Scientist: The target is a methylated-DNA--[protein]-cysteine S-methyltransferase from the FCB group of bacteria, a type of DNA repair enzyme. The binder is a 63-residue minibinder.

Target sequence: MGFSITKLFYSVFPSPIGLMYAAATDHGVCRLTYDVSDEAFETDLMNRYGRPAEYASSSPLLQSLENQMTQYFMGGLTRFDIPLDFLEGTPFYHRVWRAQQKIPFGQVCSYKWVAEQVGKPRAARAVGQANRRSCISILVPCHRVISHSGHLGGFGDRPDVKAFLLDHEGAKYIGGK

Starting binder: MDEEYREAARAIQELIEELKRSPSGEGLEKFERRWLELHEKLEGEYRERFYSFIRAYLRFLRR

Computed backbone of the complex, before any changes:
């Protein structure tokens, strides 16, 4: 068995983009998603980590996340102070996600730029795959990664959320407000 | 109180989605009535967290 004995706990809180679901370990937030059902979230955790999470909205870490996320959407926060715990992904995926964390609020970068930052300048497609495997929405700001042409690129089923986040941040992209 | 907060978070999210679909004056009045009802079911820190979100969201709506 390769699964961790680390306990998971989670909370649920409202947001402009839907009900947020956040899971964490004692070391940091490991999953953040939105606008899903309880069942979909539980299935997601089982698929990713082989275990459910205990509901614990009183956790100081998850309360801090809730407060900072509210300030991000509505109170002007531009930089999160939340420890992350990547429970999944390859070393390459981790380098991509850490490189993305360096993209400032209100700015966008290309998939090619990210590939260059991680030392793999020909790997823009693989960066796209790392984005699809992203587990901690917004805190790992994959929404700030767009095509070299300036168009949004992919965001799973929710290009509307990607556009919303970039517009909220005042980012410039083709088709933006 | 954790469960009451979870239920309040779900209920307010449904009201938010309803308001987005029908952003009328009546919709906002309903939202303002309903969040007060949810707030009253909460106590202590949970009540303060809920109110903090609502205050931020109402300012967001008025921009």
């Amino acid at each position: 068995m390769g699964f961790s004995i680390t306990k998971l706990f989670y909370s649920v809180f409202p947001s402009p983009i839907g009900l947020m679901y956040a899971a964490a370990t004692d070391h940091g937030v490991c999953r953040l998603t939105y606008d899903v059902s309880d069942e979909a979230f539980e299935t997601d955790l089982m698929n990713r980590y082989g275990r459910p999470a205990e509901y614990a909205s009183s956790s100081p870490l998850l309360q801090s996340l809730e407060n900072q996320m509210t300030q991000y959407f509505m109170g002007g926060l531009t930089r999160f102070d939340i420890p992350l715990d990547f429970l999944e992904g390859t070393p390459f995926y981790h380098r991509v996600w850490r490189a993305q964390q360096k993209i400032p609020f209100g700015q966008v970068c290309s998939y090619k730029w990210v590939a260059e930052q991680v030392g793999k300048p020909r790997a823009a497609r693989a960066v796209g795959q790392a984005n699809r495997r992203s587990c901690i929405s917004i805190l790992v700001p994959c929404h700030r990664v767009i095509s070299h042409s300036g168009h949004l690129g992919g965001f799973g089923d929710r290009p509307d959320v990607k556009a919303f986040l970039l517009d909220h941040e005042g980012a410039k992209y083709i088709g933006g407000k | 109180m954790d469960e009451e907060y979870r239920e309040a978070a779900r209920a307010i999210q449904e009201l938010i989605e309803e308001l987005k679909r029908s952003p009328s004056g009546e919709g906002l009045e309903k939202f303002e009535r309903r969040w007060l009802e949810l707030h009253e079911k909460l106590e202590g820190e949970y009540r303060e967290r809920f109110y903090s979100f609502i205050r931020a969201y109402l300012r967001f709506l008025r921009r």

Where does it sit?

Colleague: Its first and third helices lie against the target's strand and loop from Y10 to L19, and a neighbouring helix bearing E66, T70 and M74. All structures and binding outcomes here are computed, not measured.

Scientist: Each step modifies the best design so far, the parent sequence. In helix 1, binder R6 hydrogen-bonds to target Y10 and rests on target Y55. If R6M were the only difference, would binding remain the same?

Colleague: No, it is predicted to decrease, and no reliable pose emerges. Methionine is long but uncharged, and probably cannot replace arginine's hydrogen bond.

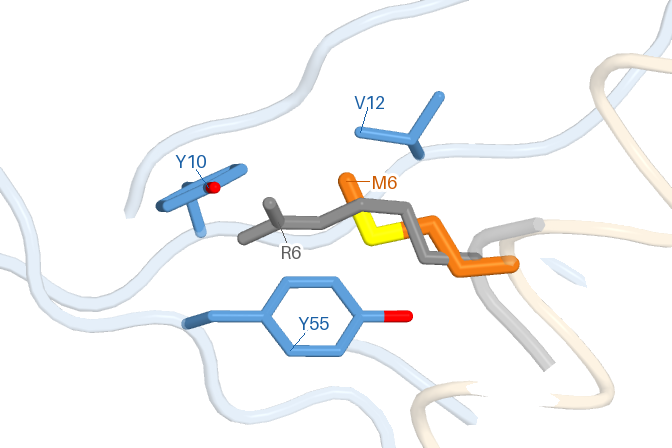
R6M near target Y10, V12 and Y55, with the old side chain gray, the new one orange and target residues blue. These views use one predicted model apiece and draw its polar contacts as dashes; the text counts only contacts that most of the models share.

Scientist: Binder Y5 hydrogen-bonds to target E66, and A9 grazes target P14 and its neighbours. In helix 3, R49 bonds to the target's S57 backbone and forms a salt bridge with its E66. Is Y5H/A9K/R49L worth it?

Colleague: Probably not; binding is predicted to fall sharply, with no dependable pose. Changing both partners of target E66 may hurt, as may placing lysine by a nonpolar patch.

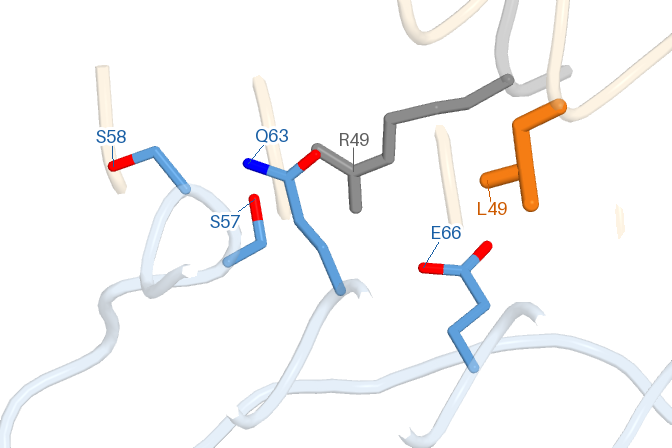
R49L laid onto the earlier pose, near target S57, Q63 and E66.

Scientist: Besides R6 at target Y10 and Y55, binder E17 and E45 lightly brush target G18 and Q63, respectively. Does R6I/E17L/E45D reduce affinity?

Colleague: Yes, predicted affinity drops, and the pose is uncertain. Isoleucine's side chain cannot hydrogen-bond either, which fits the R6M result, though the other swaps may contribute.

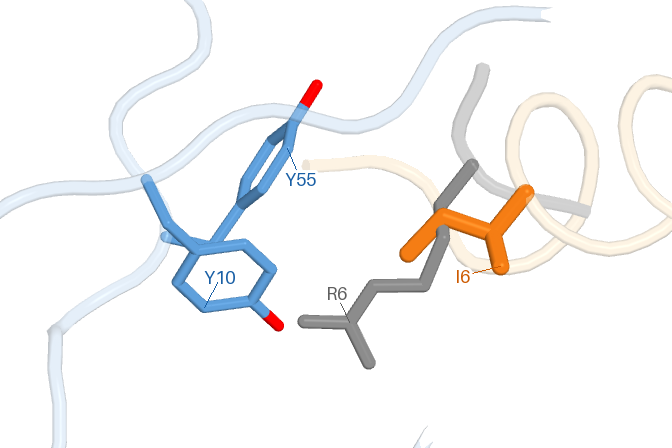
R6I near target Y10 and Y55.

Scientist: Binder R59, in helix 3, has no lasting target contact. Verdict on R59E?

Colleague: Beneficial in the prediction, so this becomes the parent sequence. The glutamate makes no steady contact either. Elsewhere, binder R6 gains packing on target V12 and binder F50 on target P14, while some other contacts go. The contacts don't clearly explain the gain.

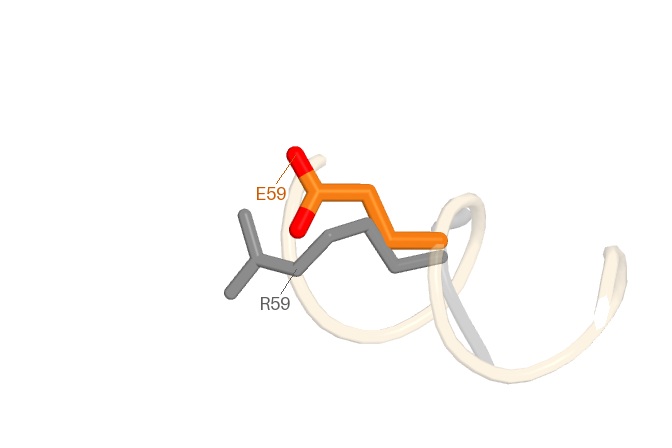
R59E, with no target residue close enough to draw.

Scientist: Binder D2 touches target Y55 and S57, Q13 bonds to the target backbone at S15 and L19, and F53 packs against target P14, S15, T70 and M74. With D2E/Q13E/F53H, would binding stay the same?

Colleague: No, a large decrease is predicted, and the binder has no trustworthy placement. Three interface positions change together, so the cause is unresolved.

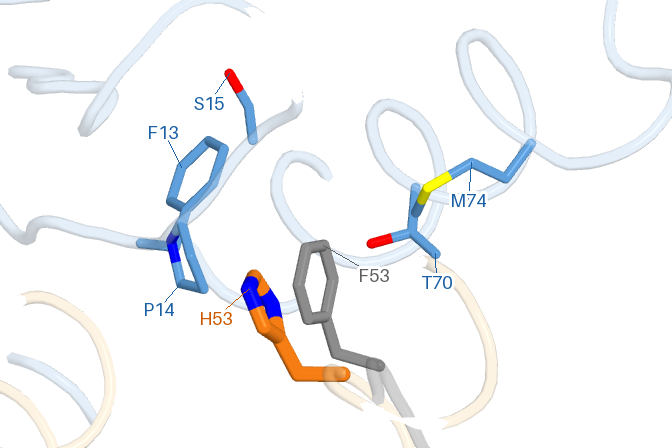
F53H laid onto the earlier pose, near target P14, T70 and M74.

Scientist: Binder F53 still lies between target P14 and M74, while Y51 and L61, also in helix 3, have no steady contacts. Is Y51R/F53H/L61Y worth making?

Colleague: Probably not; predicted binding falls. H53 hydrogen-bonds to target E66 and T70 but loses target M74. R51 stays clear of the target, and Y61 just grazes target P16. New hydrogen bonds apparently don't guarantee a gain.

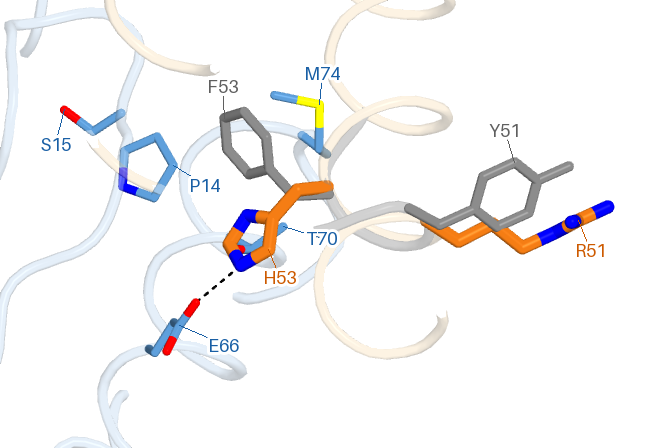
F53H and Y51R, with target P14, E66, T70 and M74.

Scientist: Binder K20 bonds to the target's P16 backbone, and Y57, like F53, leans on target M74. Does K20R/F53H/Y57I reduce affinity?

Colleague: No, predicted affinity increases, and all three are carried forward. R20 keeps the backbone bond and adds a salt bridge to target D160, despite the target's positive R158 nearby. H53 bonds to target E66 and the P14 backbone, while I57 packs along target P14, S15 and P16. A polar ring beside a compact hydrophobe may suit this mixed surface, but no swap can take the credit alone.

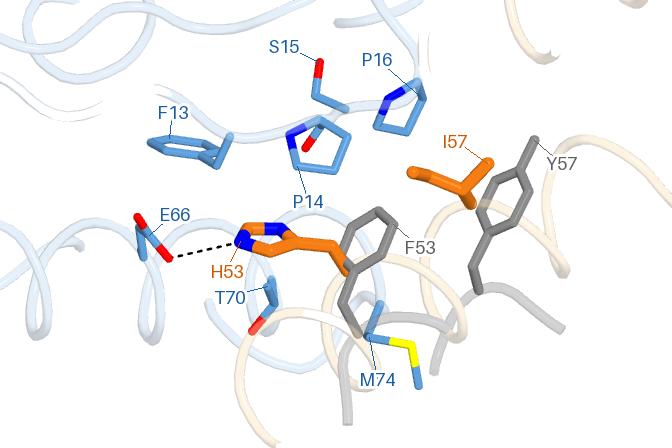
F53H and Y57I among target F13, P14, S15, P16, E66 and T70.

Scientist: Binder A9 now sits on target F13 and P14. Q13 touches target P14, G18 and L19 and bonds to the S15 backbone. K41, in helix 2, has no steady contact. Verdict on A9L/Q13E/K41E?

Colleague: Strongly detrimental, by prediction. L9 reaches target V12, P14 and L19, but E13 trades the S15 bond for one to the target's L19 backbone, and binder Y5 loses its bond to target E66. E41 stays away. The added negative charge might matter, but the contacts don't settle it.

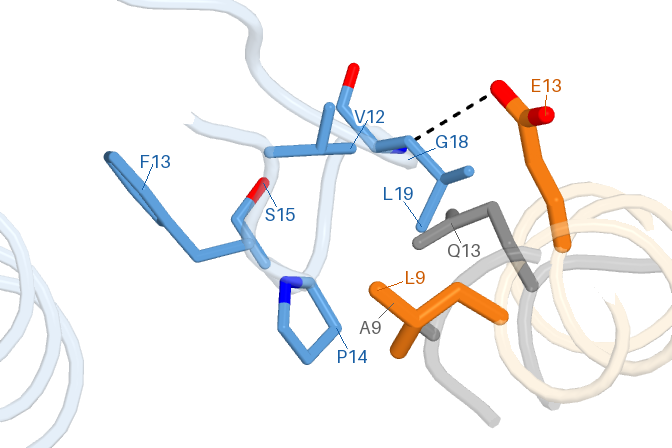
A9L and Q13E beside target V12, P14, S15 and L19.

Scientist: Binder L61 has no steady target contact. If L61Y were the only difference, would binding remain the same?

Colleague: No, it is predicted to decrease greatly. Y61 bonds to the target's P16 backbone and packs on its P16 and F164, yet binder D2, Y5 and R6 each lose a contact at the other end. Perhaps this parent sequence cannot satisfy both ends at once.

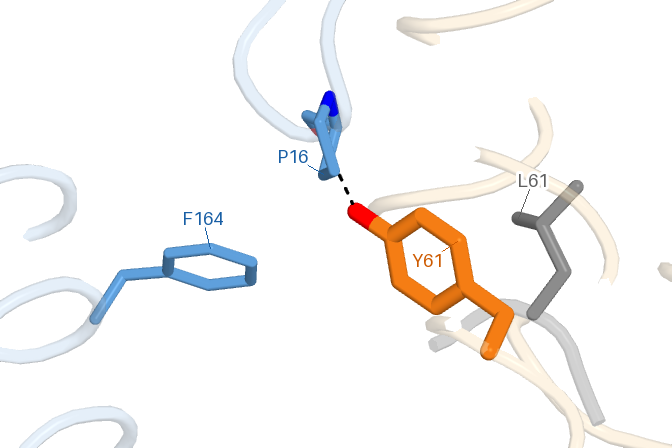
L61Y beside target P16 and F164.

Scientist: Binder A9 rests on target F13 and P14, E17 skims target G18, and L61 is still unengaged. Is A9L/E17Q/L61Y worth it?

Colleague: Probably, yes. A gain in binding is predicted, making this the parent sequence. L9 covers target V12, P14 and L19, Q17 bonds to the target's I17 backbone, and Y61 again meets target P16 and F164. Binder D2 gives up its hydrogen bonds. Since L61Y alone does badly, the helix 1 swaps together seem to change how it is accommodated. Leucine can bury more nonpolar surface than alanine, and glutamine can donate a hydrogen bond where glutamate cannot.

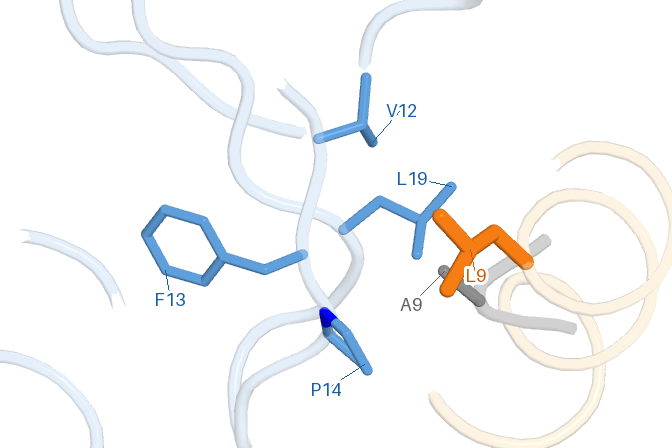
A9L against target V12, F13, P14 and L19.

Scientist: Binder D2 now just rests on target Y55. H39 in helix 2 and R47 in helix 3 have no stable target contacts. Does D2E/H39A/R47Q reduce affinity?

Colleague: No, predicted affinity holds steady, and the parent sequence stays. E2 also rests on target Y55, and A39 and Q47 remain off the interface, so little seems to change.

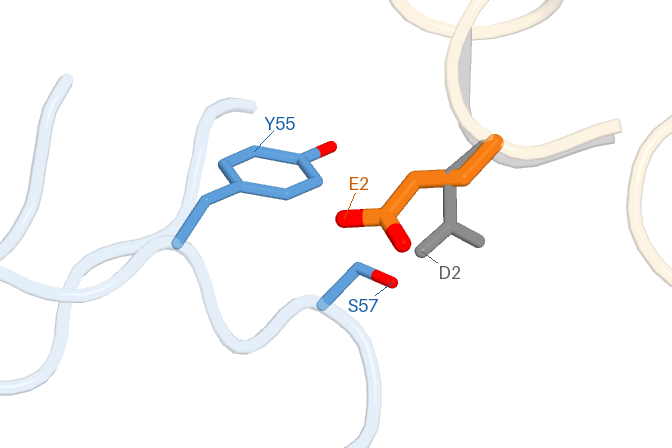
D2E near target Y55 and S57.

Scientist: Binder R20 now packs on target I17, bonds to its backbone, and forms salt bridges with target D35 and D160. Verdict on R20F?

Colleague: Detrimental, as modelled. The pose shifts, F20 lands on target P16 and M74, and binder R6 loses target Y10 and Y55. A neutral ring cannot pair with two aspartates, so arginine probably helps fix the binder's position.

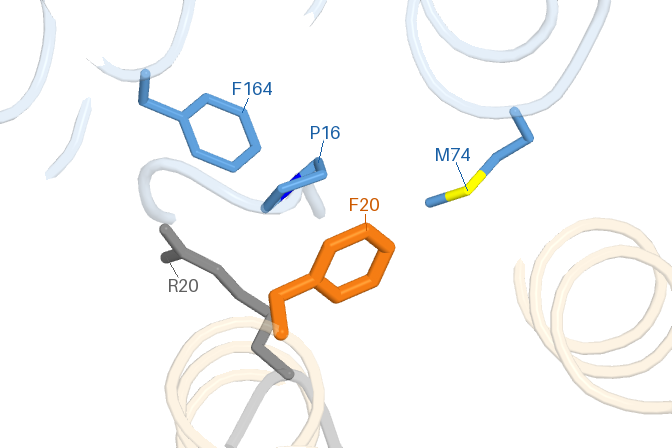
R20F with target P16, M74 and F164, the old binder laid onto the new pose.

Scientist: Binder Q17 bonds to the target's I17 backbone, A56 touches target M74, and Y61 engages target P16 and F164. Would binding remain the same with Q17I/A56E/Y61F?

Colleague: No, a steep decrease is predicted. The binder moves, putting its I17 on target P16, E56 on target N67 and F61 on target M74. Likely causes are the loss of two hydrogen-bond donors and a charge introduced beside methionine, though they can't be separated.

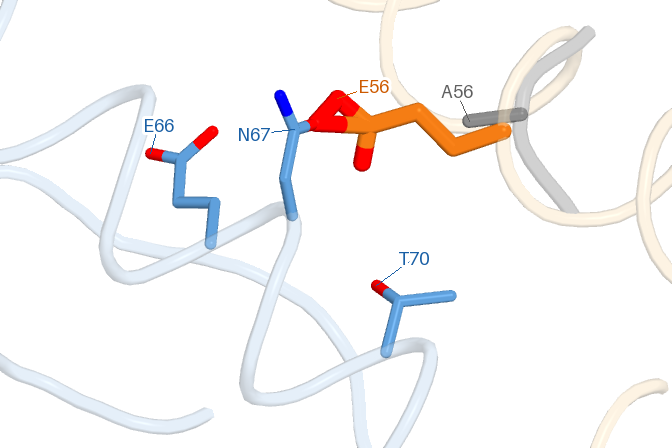
A56E near target E66, N67 and T70, the old binder laid onto the new pose.

Scientist: Binder Q13 packs on target L19 and bonds to its backbone. G27, in helix 2, and R47 make no steady contact. Is Q13E/G27L/R47Q worth it?

Colleague: Not for binding; no change is expected, so it isn't kept. E13 preserves both L19 contacts, which may offset its nearness to the target's negative D35. L27 and Q47 stay clear. Q13E therefore isn't harmful in every setting, despite appearing in two steps with large predicted losses.

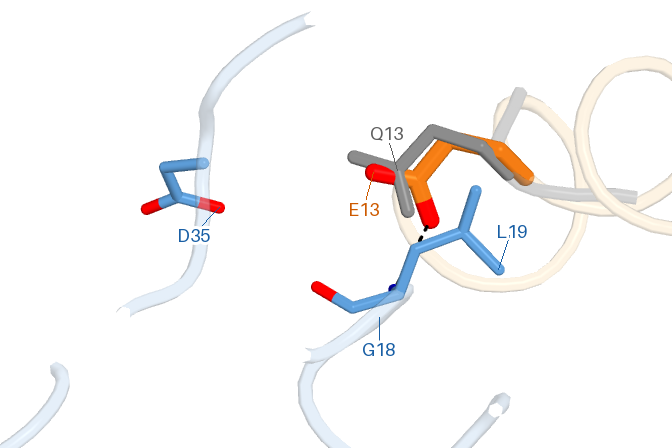
Q13E near target G18, L19 and D35.

Scientist: Binder Y61 bonds to the target's P16 backbone and packs on its P16 and F164. Does going back with Y61L reduce affinity?

Colleague: Yes, affinity is predicted to decrease. L61 makes no steady contact, presumably lacking tyrosine's reach and hydroxyl. So tyrosine helps with L9 and Q17 present, although it hurts in the preceding parent sequence.

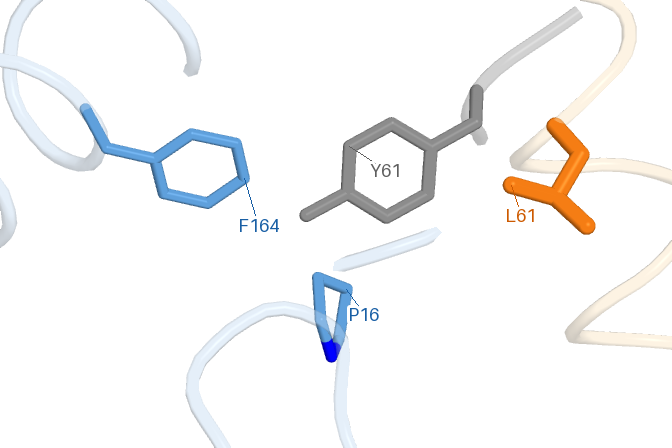
Y61L near target P16 and F164.

Scientist: Binder D2 rests on target Y55, E59 grazes target M74, and F60 nestles among target P16, F73, F164 and H168. Verdict on D2S/E59M/F60Y?

Colleague: Predicted to be detrimental. S2 loses contact, M59 packs on target M74, and Y60 keeps its neighbours except target F73. Binder R6 and Q17 lose hydrogen bonds too. A hydroxyl may suit this largely nonpolar pocket poorly, but that swap isn't isolated.

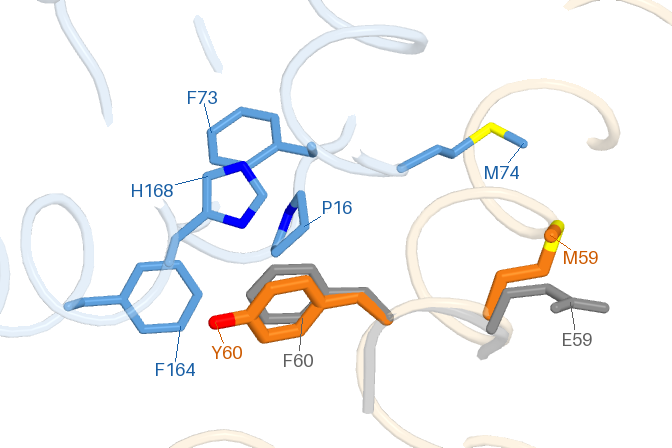
F60Y and E59M near target P16, F73, M74, F164 and H168.

Scientist: Binder R6 now forms salt bridges with target D38 and E42, besides contacting target Y10 and Y55. Binder E45 brushes target Q63, and the terminal R63 brushes target F73 and M74. With R6F/E45R/R63S, would binding stay the same?

Colleague: No, predicted binding decreases. F6 keeps the packing on target Y55 but none of the polar links, while R45 and S63 make no steady contact. As with methionine and isoleucine, packing alone seems unable to replace arginine.

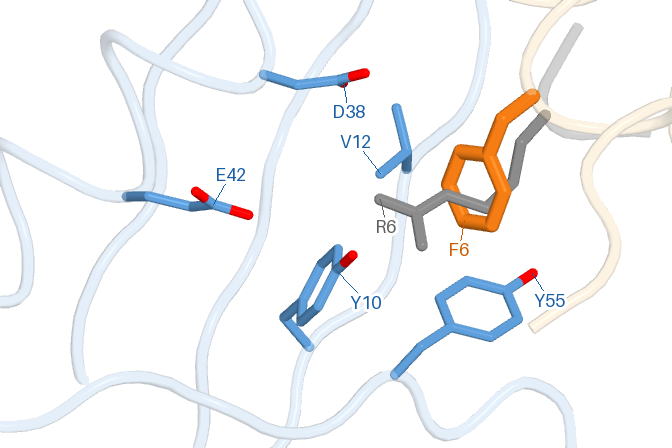
R6F among target Y10, D38, E42 and Y55.

Scientist: Which design comes out best overall?

Colleague: The one carrying A9L/E17Q/K20R/F53H/Y57I/R59E/L61Y. It has a confidently modelled interface and is predicted to bind far better than the start.

Final binder: MDEEYREALRAIQELIQELRRSPSGEGLEKFERRWLELHEKLEGEYRERFYSHIRAILEFYRR

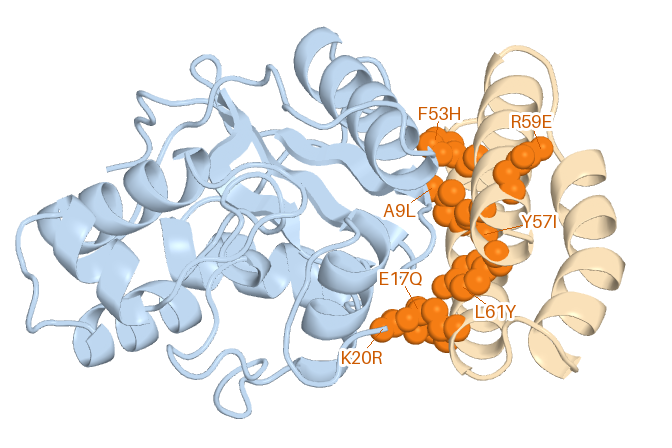
The final complex, with the target pale blue, the binder pale orange and side chains that differ from the start as orange spheres.

Scientist: What does this target want from a binder?

Colleague: The predictions favor positive side chains at both ends of helix 1: R6 for target D38, E42 and Y10, and R20 for target D35 and D160. Single swaps support both. Between them, the best design sets nonpolar L9 on target V12, P14 and L19, while polar Q13 and Q17 bond to the target backbone.

On helix 3, binder R49 and H53 supply polar partners for target E66. Small A56 meets target M74, and hydrophobic I57 and F60 cover the area around target P16. These choices rest on grouped swaps and modelled contacts, so they are less certain. Binder Y61 adds a ring and hydroxyl at target P16 and F164, but is favored only alongside L9 and Q17.

The predictions argue against hydrophobic replacements at binder positions 6 and 20, stripping out backbone hydrogen-bond donors, and assuming that a new contact helps regardless of the surrounding sequence.